A binder at this site has to satisfy exposed carboxylates and open backbone groups, compensating for the water it strips from them, while also covering the nonpolar side chains in between. The target was a bacterial glutaredoxin family protein, and the site spanned a strand, a helix rich in glutamate and lysine, and the surface around them. The binder was an antibody Fv. All structures were computed, and every effect on binding was estimated from the modelled interface rather than measured.

Target sequence: MNIAIYKKTGCPWAAAVAAFLKAQDIPFEERDMTQNPDFKREVEEKSGQSKSPTLIIDGEVLPNASVEQVFEVLQKKK

Starting Fv: VH: EVQLVESGGGLVQPGGSLRLSCVASGFTSDNNEMNWVRQAPGKGLEWLSYISNSGSLIYYADSVKGRFTISRDNAKNSMYLQMNSLRAEDTAVYYCVRRDYKKIGGGYDKVEISWGQGTLVTVSS VL: DIVMTQSPLSLPVTPGEPASISCRSSQSLDVAFLTFLDWYLQKPGQSPQLLIYLGSRRASGVPDRFSGSGSGTDFTLKISRVEAEDVGVYYCMQRFSIHTFGQGTRLEIK

A model of the two together, with the target as the first chain:
Amino acid sequence: MNIAIYKKTGCPWAAAVAAFLKAQDIPFEERDMTQNPDFKREVEEKSGQSKSPTLIIDGEVLPNASVEQVFEVLQKKK
Amino acid sequence: EVQLVESGGGLVQPGGSLRLSCVASGFTSDNNEMNWVRQAPGKGLEWLSYISNSGSLIYYADSVKGRFTISRDNAKNSMYLQMNSLRAEDTAVYYCVRRDYKKIGGGYDKVEISWGQGTLVTVSS
Amino acid sequence: DIVMTQSPLSLPVTPGEPASISCRSSQSLDVAFLTFLDWYLQKPGQSPQLLIYLGSRRASGVPDRFSGSGSGTDFTLKISRVEAEDVGVYYCMQRFSIHTFGQGTRLEIK
């Protein structure tokens, strides 16, 4: 399972999702768009927007994802 | 605020087919999930099907699996339910249900849940 | 499937009095301090509307006389003082694994 979090530096919503995934021992990559504009272009190409956070979970794109949505999507992908 | 309008309900004989539609309007989000839920006359709520934001994840209740097909068209803000091999026990009001994931100031999340007014499906000889 | 059981199924209440509705799940609905349990109200002739999500969070526009509590497998919806507009059928719903509704609790004014 491939999970990427596109975020702006210091985004509290992104931090909440990252903390949840860490607590569940689920691997993920963080892609800070503030520090690397290539990540901003990547998420814009894939989804037409660059909101923080945007999660991509095995190709499912979740702009402004919340912890509860991330859990529910992961449950469905089992 | 999000508004949902279902259409396509009606009277059909057992073994027949119907296609339901649901159109979303108003302040929709670009991250939403959609569901079909039904309610038989005088009975409780029964979840039927789920479709993810992109349409890549789809699930059905056992009661309709193999007979019903959910789909969506994000360009039209629409969701559909193709119902085949209908049975008398499928008689119900069918609701479109949408969950919009939004952010509000101060780092808080908001989930907006919207229900349509329902469309009646009657399966009778 | 997770089975959701509500009690009571019928709840007559005098206006101004408190009401309490119980919901029990066949397995825990908790993960990482989140409780995947929602409460809905279906008023007569209307579609259901969300009251409480994630166990205890009030939906937008819901009066503070409504509160949700509980964790694990046991959940409670409380109305501190019932008003005439609160009449309808109350459903709990789990969204820990897909979605399952309880059978409903009809609240009536006596």

Numbering runs sequentially along each chain and follows no antibody scheme. Binder residues are marked VH or VL, and unmarked residues belong to the target. Each design was made from, and compared with, the best one up to that point, called the parent.

VH D30S, in CDR-H1, was predicted to weaken binding. The aspartate had formed a salt bridge with K51 in a target loop and rested against P63 on the strand. With serine, the complex could not be modelled reliably, so its contacts were unknown. Serine is shorter and uncharged, which made loss of the ion pair a likely cause. The starting Fv remained the parent.

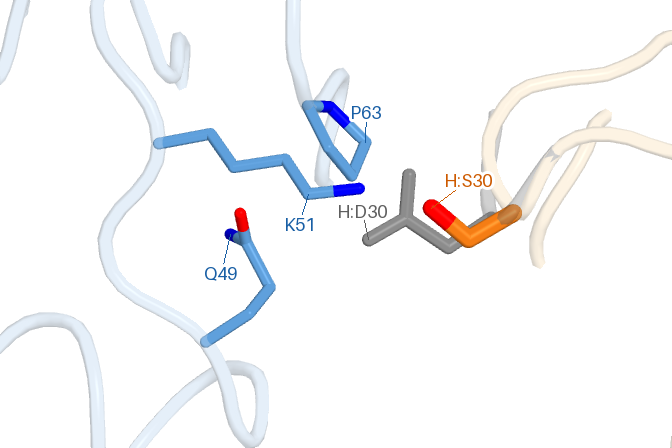
VH D30S near Q49, K51 and P63, with the old side chain in gray, the new one in orange and target residues in blue. Each close-up shows one of several predicted models, with close polar atoms joined by dashes; the text follows the consensus of the predictions, so the two can differ.

With VH S52P, in CDR-H2, computed binding went down. The serine had lain against E60 on the target strand and hydrogen-bonded to it, whereas the proline design gave no dependable binding geometry. Proline has neither a hydroxyl nor a backbone NH to offer a carboxylate, and its ring may also have distorted the loop.

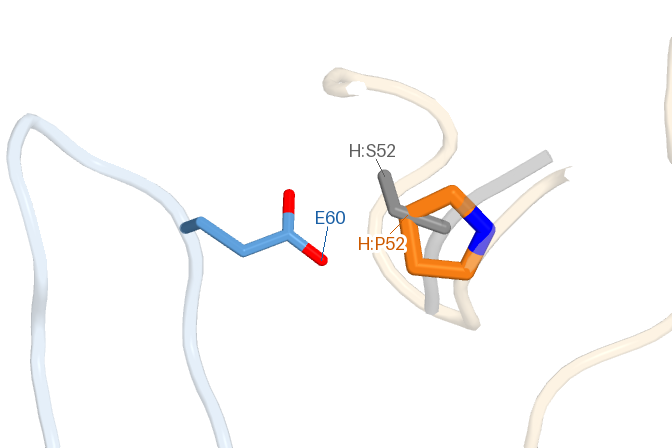
VH S52P beside E60, with the variant laid onto the parent's pose.

VH S52K, at the same position, underperformed in silico. The serine's hydrogen bond to E60 might in principle have given way to a salt bridge, but the lysine design could not be placed on the target with confidence. A complementary charge was evidently not enough, perhaps because this close approach left no room for a long side chain. Serine was kept.

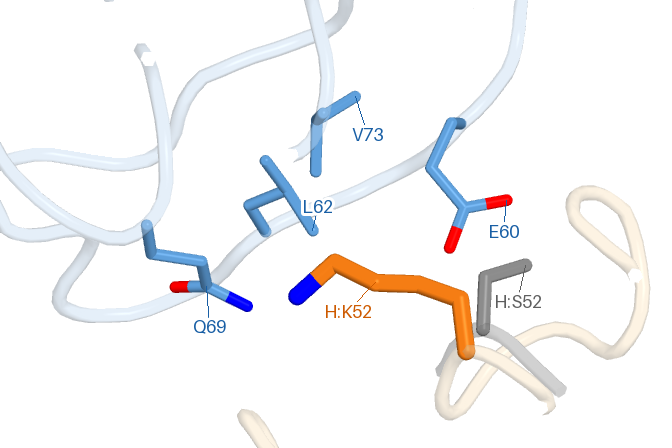
VH S52K laid onto the parent's pose, with E60, L62, Q69 and V73.

The CDR-H3 substitution VH K103D was predicted to be beneficial. The lysine had lain across W13 and N64, while the shorter aspartate only grazed N64. Nearby, VH Y108 gained contact with W13. The benefit may therefore have come from letting the loop settle differently, since the new carboxylate had no clear partner on the target. This design became the parent.

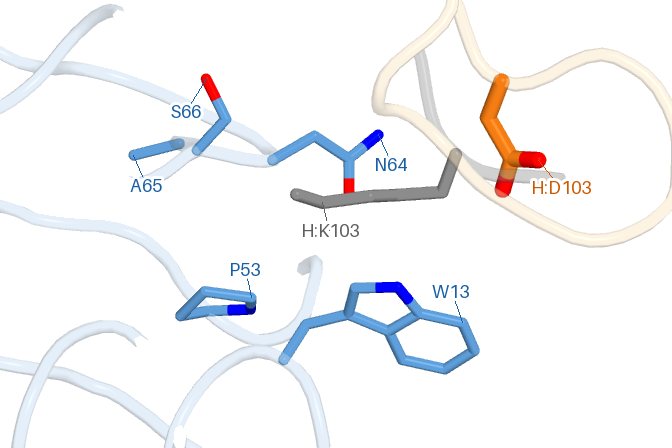
VH K103D with W13, P53, N64, A65 and S66.

A design combining VH G107I, VH Y108R and VH D109H in CDR-H3 with VL L54F in CDR-L2 was expected to enhance affinity. The Fv shifted on the target. VH G107 had only brushed W13, but the isoleucine sat against V67 and made a main-chain hydrogen bond to the backbone of E68. VH Y108 had covered W13, P53 and N64, whereas the arginine lay along E68. VH D109 had lacked a steady partner, while the histidine contacted S66 and hydrogen-bonded to E72 and, through its backbone, to E68. VL F54 met E72, where the leucine had met E68.

Elsewhere, CDR-H2 adjusted its hold on E60 and V61, VH R99 lost a salt bridge to E68, and VL A32 left F20. Removing an acid and adding a base plausibly suited the acidic helix, although no single substitution could be credited. All four were carried forward.

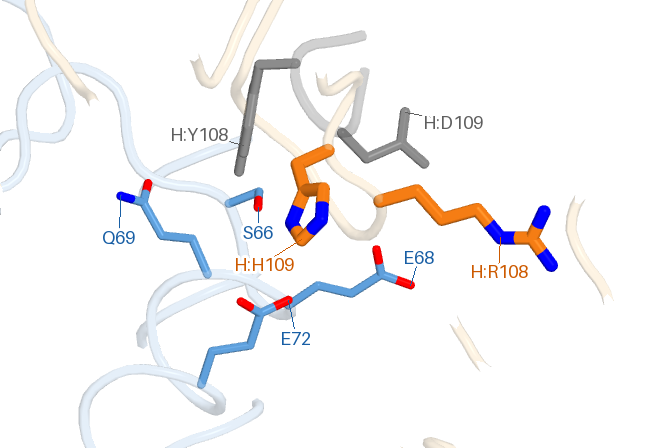
VH Y108R and VH D109H with S66, E68, Q69 and E72, the old binder laid onto the new pose.

VH S52T, in CDR-H2, was predicted to be deleterious. Threonine kept both the hydrogen bond and the packing that serine had made with E60, so the local contacts did not explain the result. The salt bridge between VH R99 and E72 disappeared, hinting that the extra methyl group was felt elsewhere in the interface. The parent was unchanged.

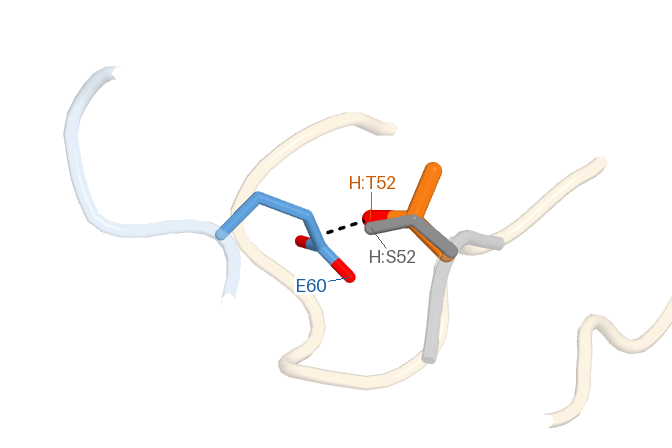
VH S52T next to E60.

Computed binding went down with VH H109N in CDR-H3. Histidine had reached the helix glutamates E68 and E72. Asparagine stayed against S66 but hydrogen-bonded to S66, Q69 and the backbone of N64 instead. VH D103 and VH R108 picked up contacts with N64 and W13 respectively, while VH S56 loosened its grip on E60. The new bonds to neutral groups apparently did not make up for those lost to carboxylates, and histidine was retained.

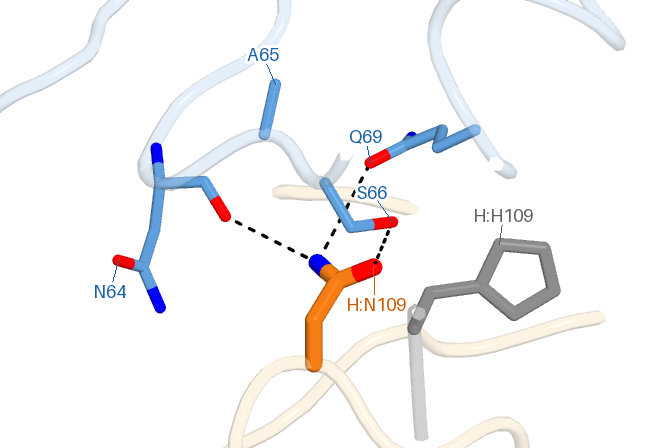
VH H109N with N64, A65, S66 and Q69, the old binder laid onto the new pose.

VL L34N, in CDR-L1, was expected to reduce affinity sharply. Leucine had spanned E68 and F71 on the helix, but asparagine touched only E68. VL F54 moved from E72 to E68, VL F33 lost contact with E68, and VH R99 no longer paired with E72. Asparagine is close to leucine in size, so the likely fault was a polar amide where the ring of F71 favored a hydrocarbon neighbor. The substitution was dropped.

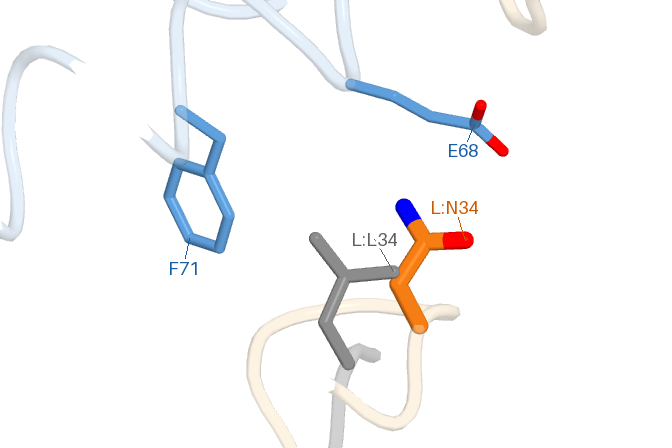
VL L34N beside E68 and F71.

Together, VH S54W in CDR-H2 and VH G105N, VH G106I and VH H109Y in CDR-H3 were predicted to weaken binding. The tryptophan lay against S47 and V61 and kept the main-chain bond to E60, but gave up the serine's hydrogen bond to the V61 backbone. VH N105 found no stable contact where glycine had skimmed the surface. VH I106 merely grazed W13, losing the glycine's backbone bond to V67, and VH I107 came away from V67 and E68. The tyrosine preserved much of the histidine's role, though not its backbone bond to E68.

Side chains in place of the glycines may have kept the loop from fitting against the start of the helix, but the effects could not be separated. None of the four was kept.

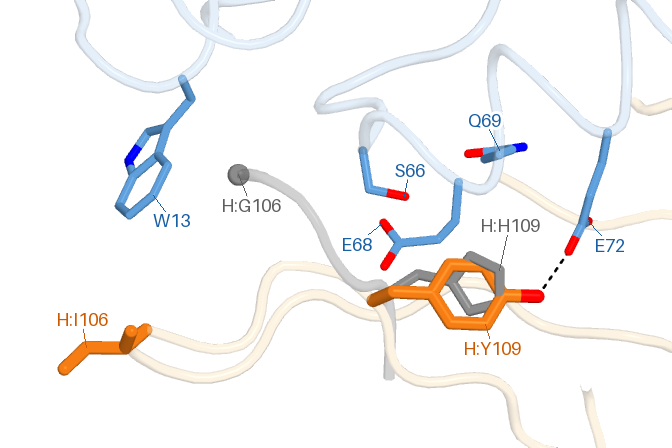
VH H109Y and VH G106I with W13, S66, E68, Q69 and E72.

VL R57Q, in CDR-L2, was predicted to be strongly deleterious. The arginine had formed a salt bridge with E68, and glutamine made no lasting contact with the target. Other contacts were reshuffled as far away as VH D30, which left P63. Being neutral and shorter, glutamine probably lacked both the charge and the reach to compensate a glutamate closely surrounded by the binder. Arginine stayed.

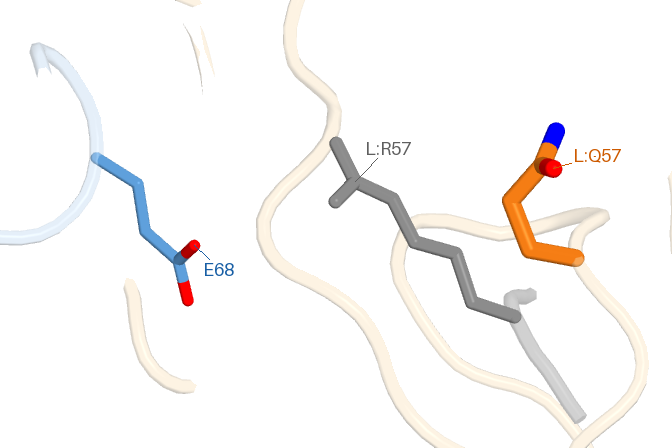
VL R57Q and the target's E68.

The CDR-L1 substitution VL F36Y underperformed by a wide margin in silico. Phenylalanine had rested on E72, whereas tyrosine lay against E68 and hydrogen-bonded to it. Packing was lost between VH I107 and V67, VL F33 and E68, and VL F54 and E72. Accommodating the hydroxyl seemed to cost the neighbors more than the new bond returned, and the parent stood.

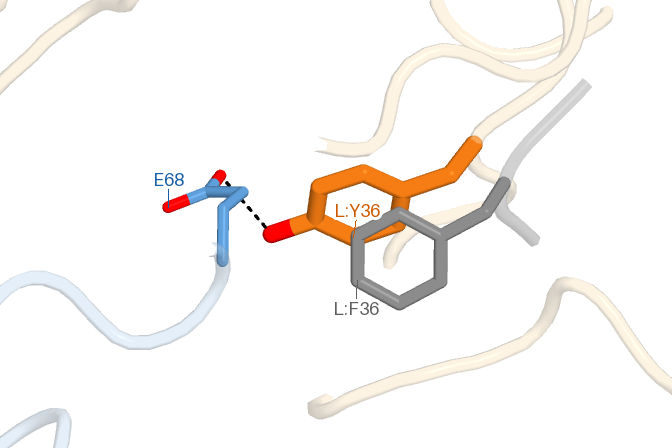
VL F36Y near E68, with the old binder laid onto the new pose.

When VH L57Y in CDR-H2, VH R99I and VH R108K in CDR-H3, and VL F36W in CDR-L1 were combined, computed binding went down steeply. In the parent, VH L57 had touched K77, VH R99 had paired with E72, VH R108 had lain along E68, and VL F36 had covered E72. No trustworthy model of the new complex emerged. Removing a countercharge for E72 while enlarging a ring beside it could have contributed, but the blame could not be assigned. The set was discarded.

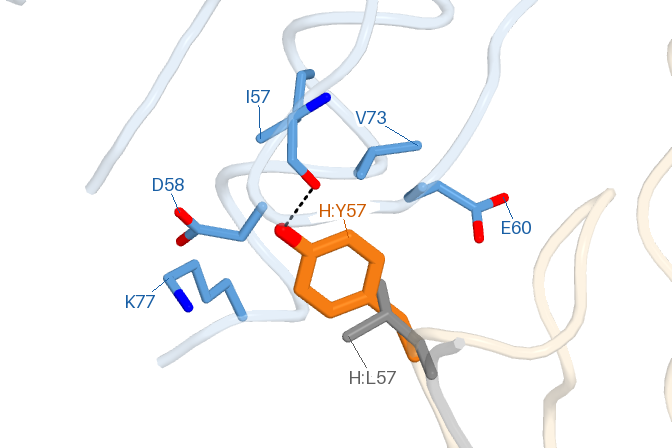
VH L57Y with the target's I57, D58, E60, V73 and K77.

VH I104T, in CDR-H3, was predicted to strengthen binding. Isoleucine had pressed against N64, while threonine made only glancing contact with N64, A65 and S66. No new bond accounted for the gain. One possibility was that a smaller, polar side chain sat more comfortably beside this polar loop than a hydrophobic one. The design became the new parent.

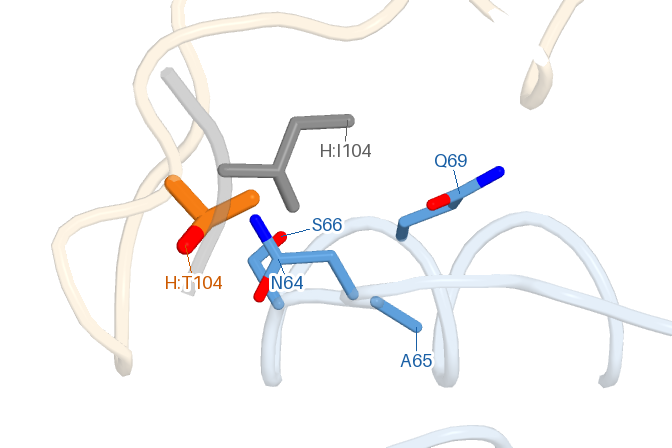
VH I104T with N64, A65, S66 and Q69.

VH E33W, in CDR-H1, was expected to reduce affinity greatly. The glutamate had sat close to the like charge of E72, and tryptophan replaced that arrangement with packing against Q69 and E72. However, the Fv shifted, and VH D30 and VH N31 lost their hold on P63, although new contacts formed with N64, E60 and K76. The bulk of the indole probably outweighed any relief of repulsion. Glutamate was retained.

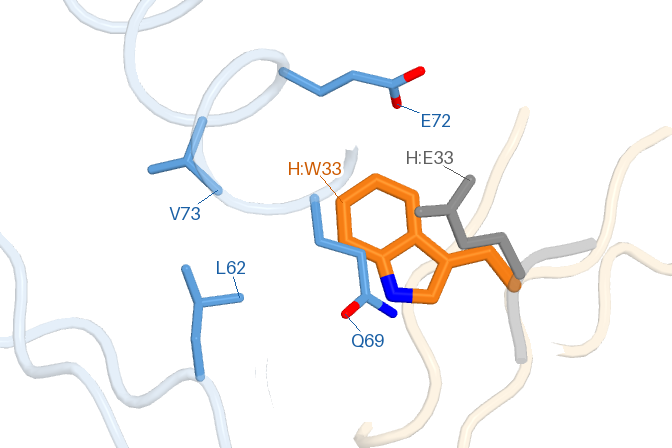
VH E33W with L62, Q69, E72 and V73, the old binder laid onto the new pose.

A design carrying VH S52R, VH S56D and VH Y59P in CDR-H2 and VL F96R in CDR-L3 was predicted to be highly deleterious. Both serines had hydrogen-bonded to E60, the tyrosine had bonded to the backbone of K76, and the phenylalanine had engaged Q75. The variant's placement was too uncertain to read contacts from. Crowding E60 and setting another acid beside it were plausible liabilities, though neither was isolated here. The parent was kept.

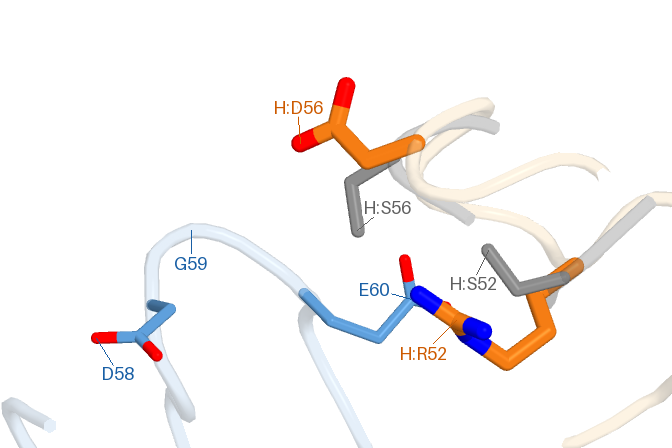
VH S52R and VH S56D laid onto the parent's pose, with D58, G59 and E60.

VH S52T, VH S56N and VH L57F in CDR-H2, joined by VL L34M in CDR-L1, underperformed markedly in silico. Threonine still bonded to E60, while asparagine traded the serine's side-chain bond to E60 for one to the D58 backbone. Phenylalanine extended the leucine's contact with K77 to the target's I57, E60 and V73, and methionine stayed on E68 but left F71 for V67. The Fv moved, and VH N53 and VH S54 both lost their bonds to the V61 backbone. Broader packing seemed a poor exchange for alignment with the strand. VH S52T had been unfavorable alone, but its share here was unknown, and the combination was not carried forward.

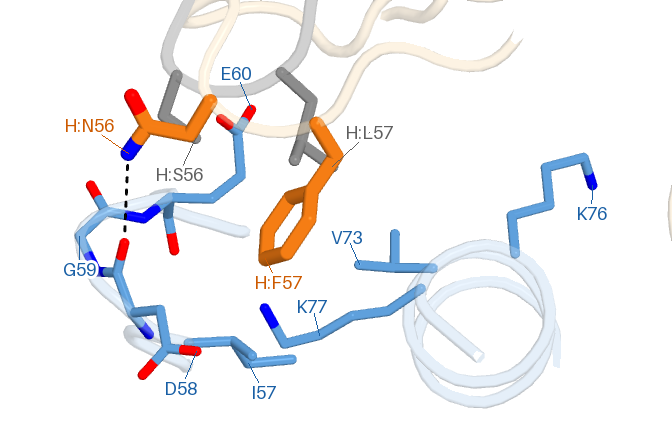
VH L57F and VH S56N with the target's I57, D58, G59, E60, V73, K76 and K77.

The best design overall carried VH K103D, VH I104T, VH G107I, VH Y108R, VH D109H and VL L54F. It far outperformed the starting Fv in silico, and its interface was predicted with confidence.

Final Fv: VH: EVQLVESGGGLVQPGGSLRLSCVASGFTSDNNEMNWVRQAPGKGLEWLSYISNSGSLIYYADSVKGRFTISRDNAKNSMYLQMNSLRAEDTAVYYCVRRDYKDTGGIRHKVEISWGQGTLVTVSS VL: DIVMTQSPLSLPVTPGEPASISCRSSQSLDVAFLTFLDWYLQKPGQSPQLLIYFGSRRASGVPDRFSGSGSGTDFTLKISRVEAEDVGVYYCMQRFSIHTFGQGTRLEIK

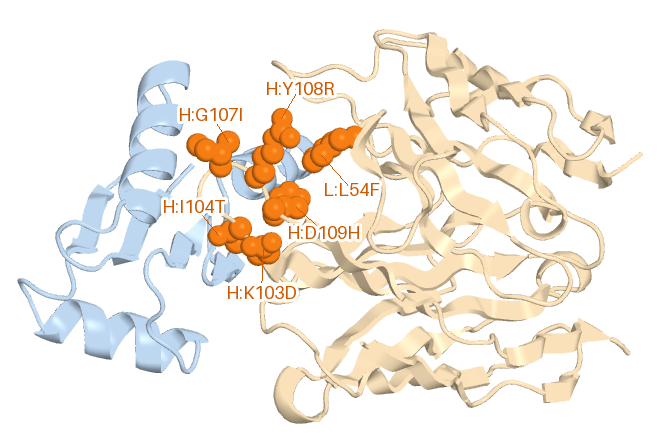
The whole final complex, with the target in pale blue, the binder in pale orange and side chains that differ from the start as orange spheres.

On the helix, the predictions favored surrounding E68 and E72 with positive charges and hydrogen-bond donors. VL R57 and VH R108 paired with E68, VL R95 paired with E72, and VH H109 linked S66 to E72. They also favored nonpolar packing there, from leucine at VL 34 against F71 and phenylalanines at VL 36 and VL 54 against E72. In CDR-H3, the preferred loop had short polar residues at VH 103 and VH 104, with VH G106 and VH I107 bonding backbone to backbone at V67 and E68. Along the strand, the models favored serines at VH 52, VH 54 and VH 56 around E60, VH N53 and VH N31 bonded to the backbone of V61 and P63, and an acid at VH 30 facing K51. Preferences at positions changed only in groups, or never changed, were less certain.

The predictions argued against removing the charged partners of K51 and E68, adding polar groups at VL 34 or VL 36, replacing the serine at VH 52, and putting a bulky ring at VH 33. An extra hydrogen bond or a larger contact patch seldom helped computed binding when it displaced the contacts holding the strand and helix.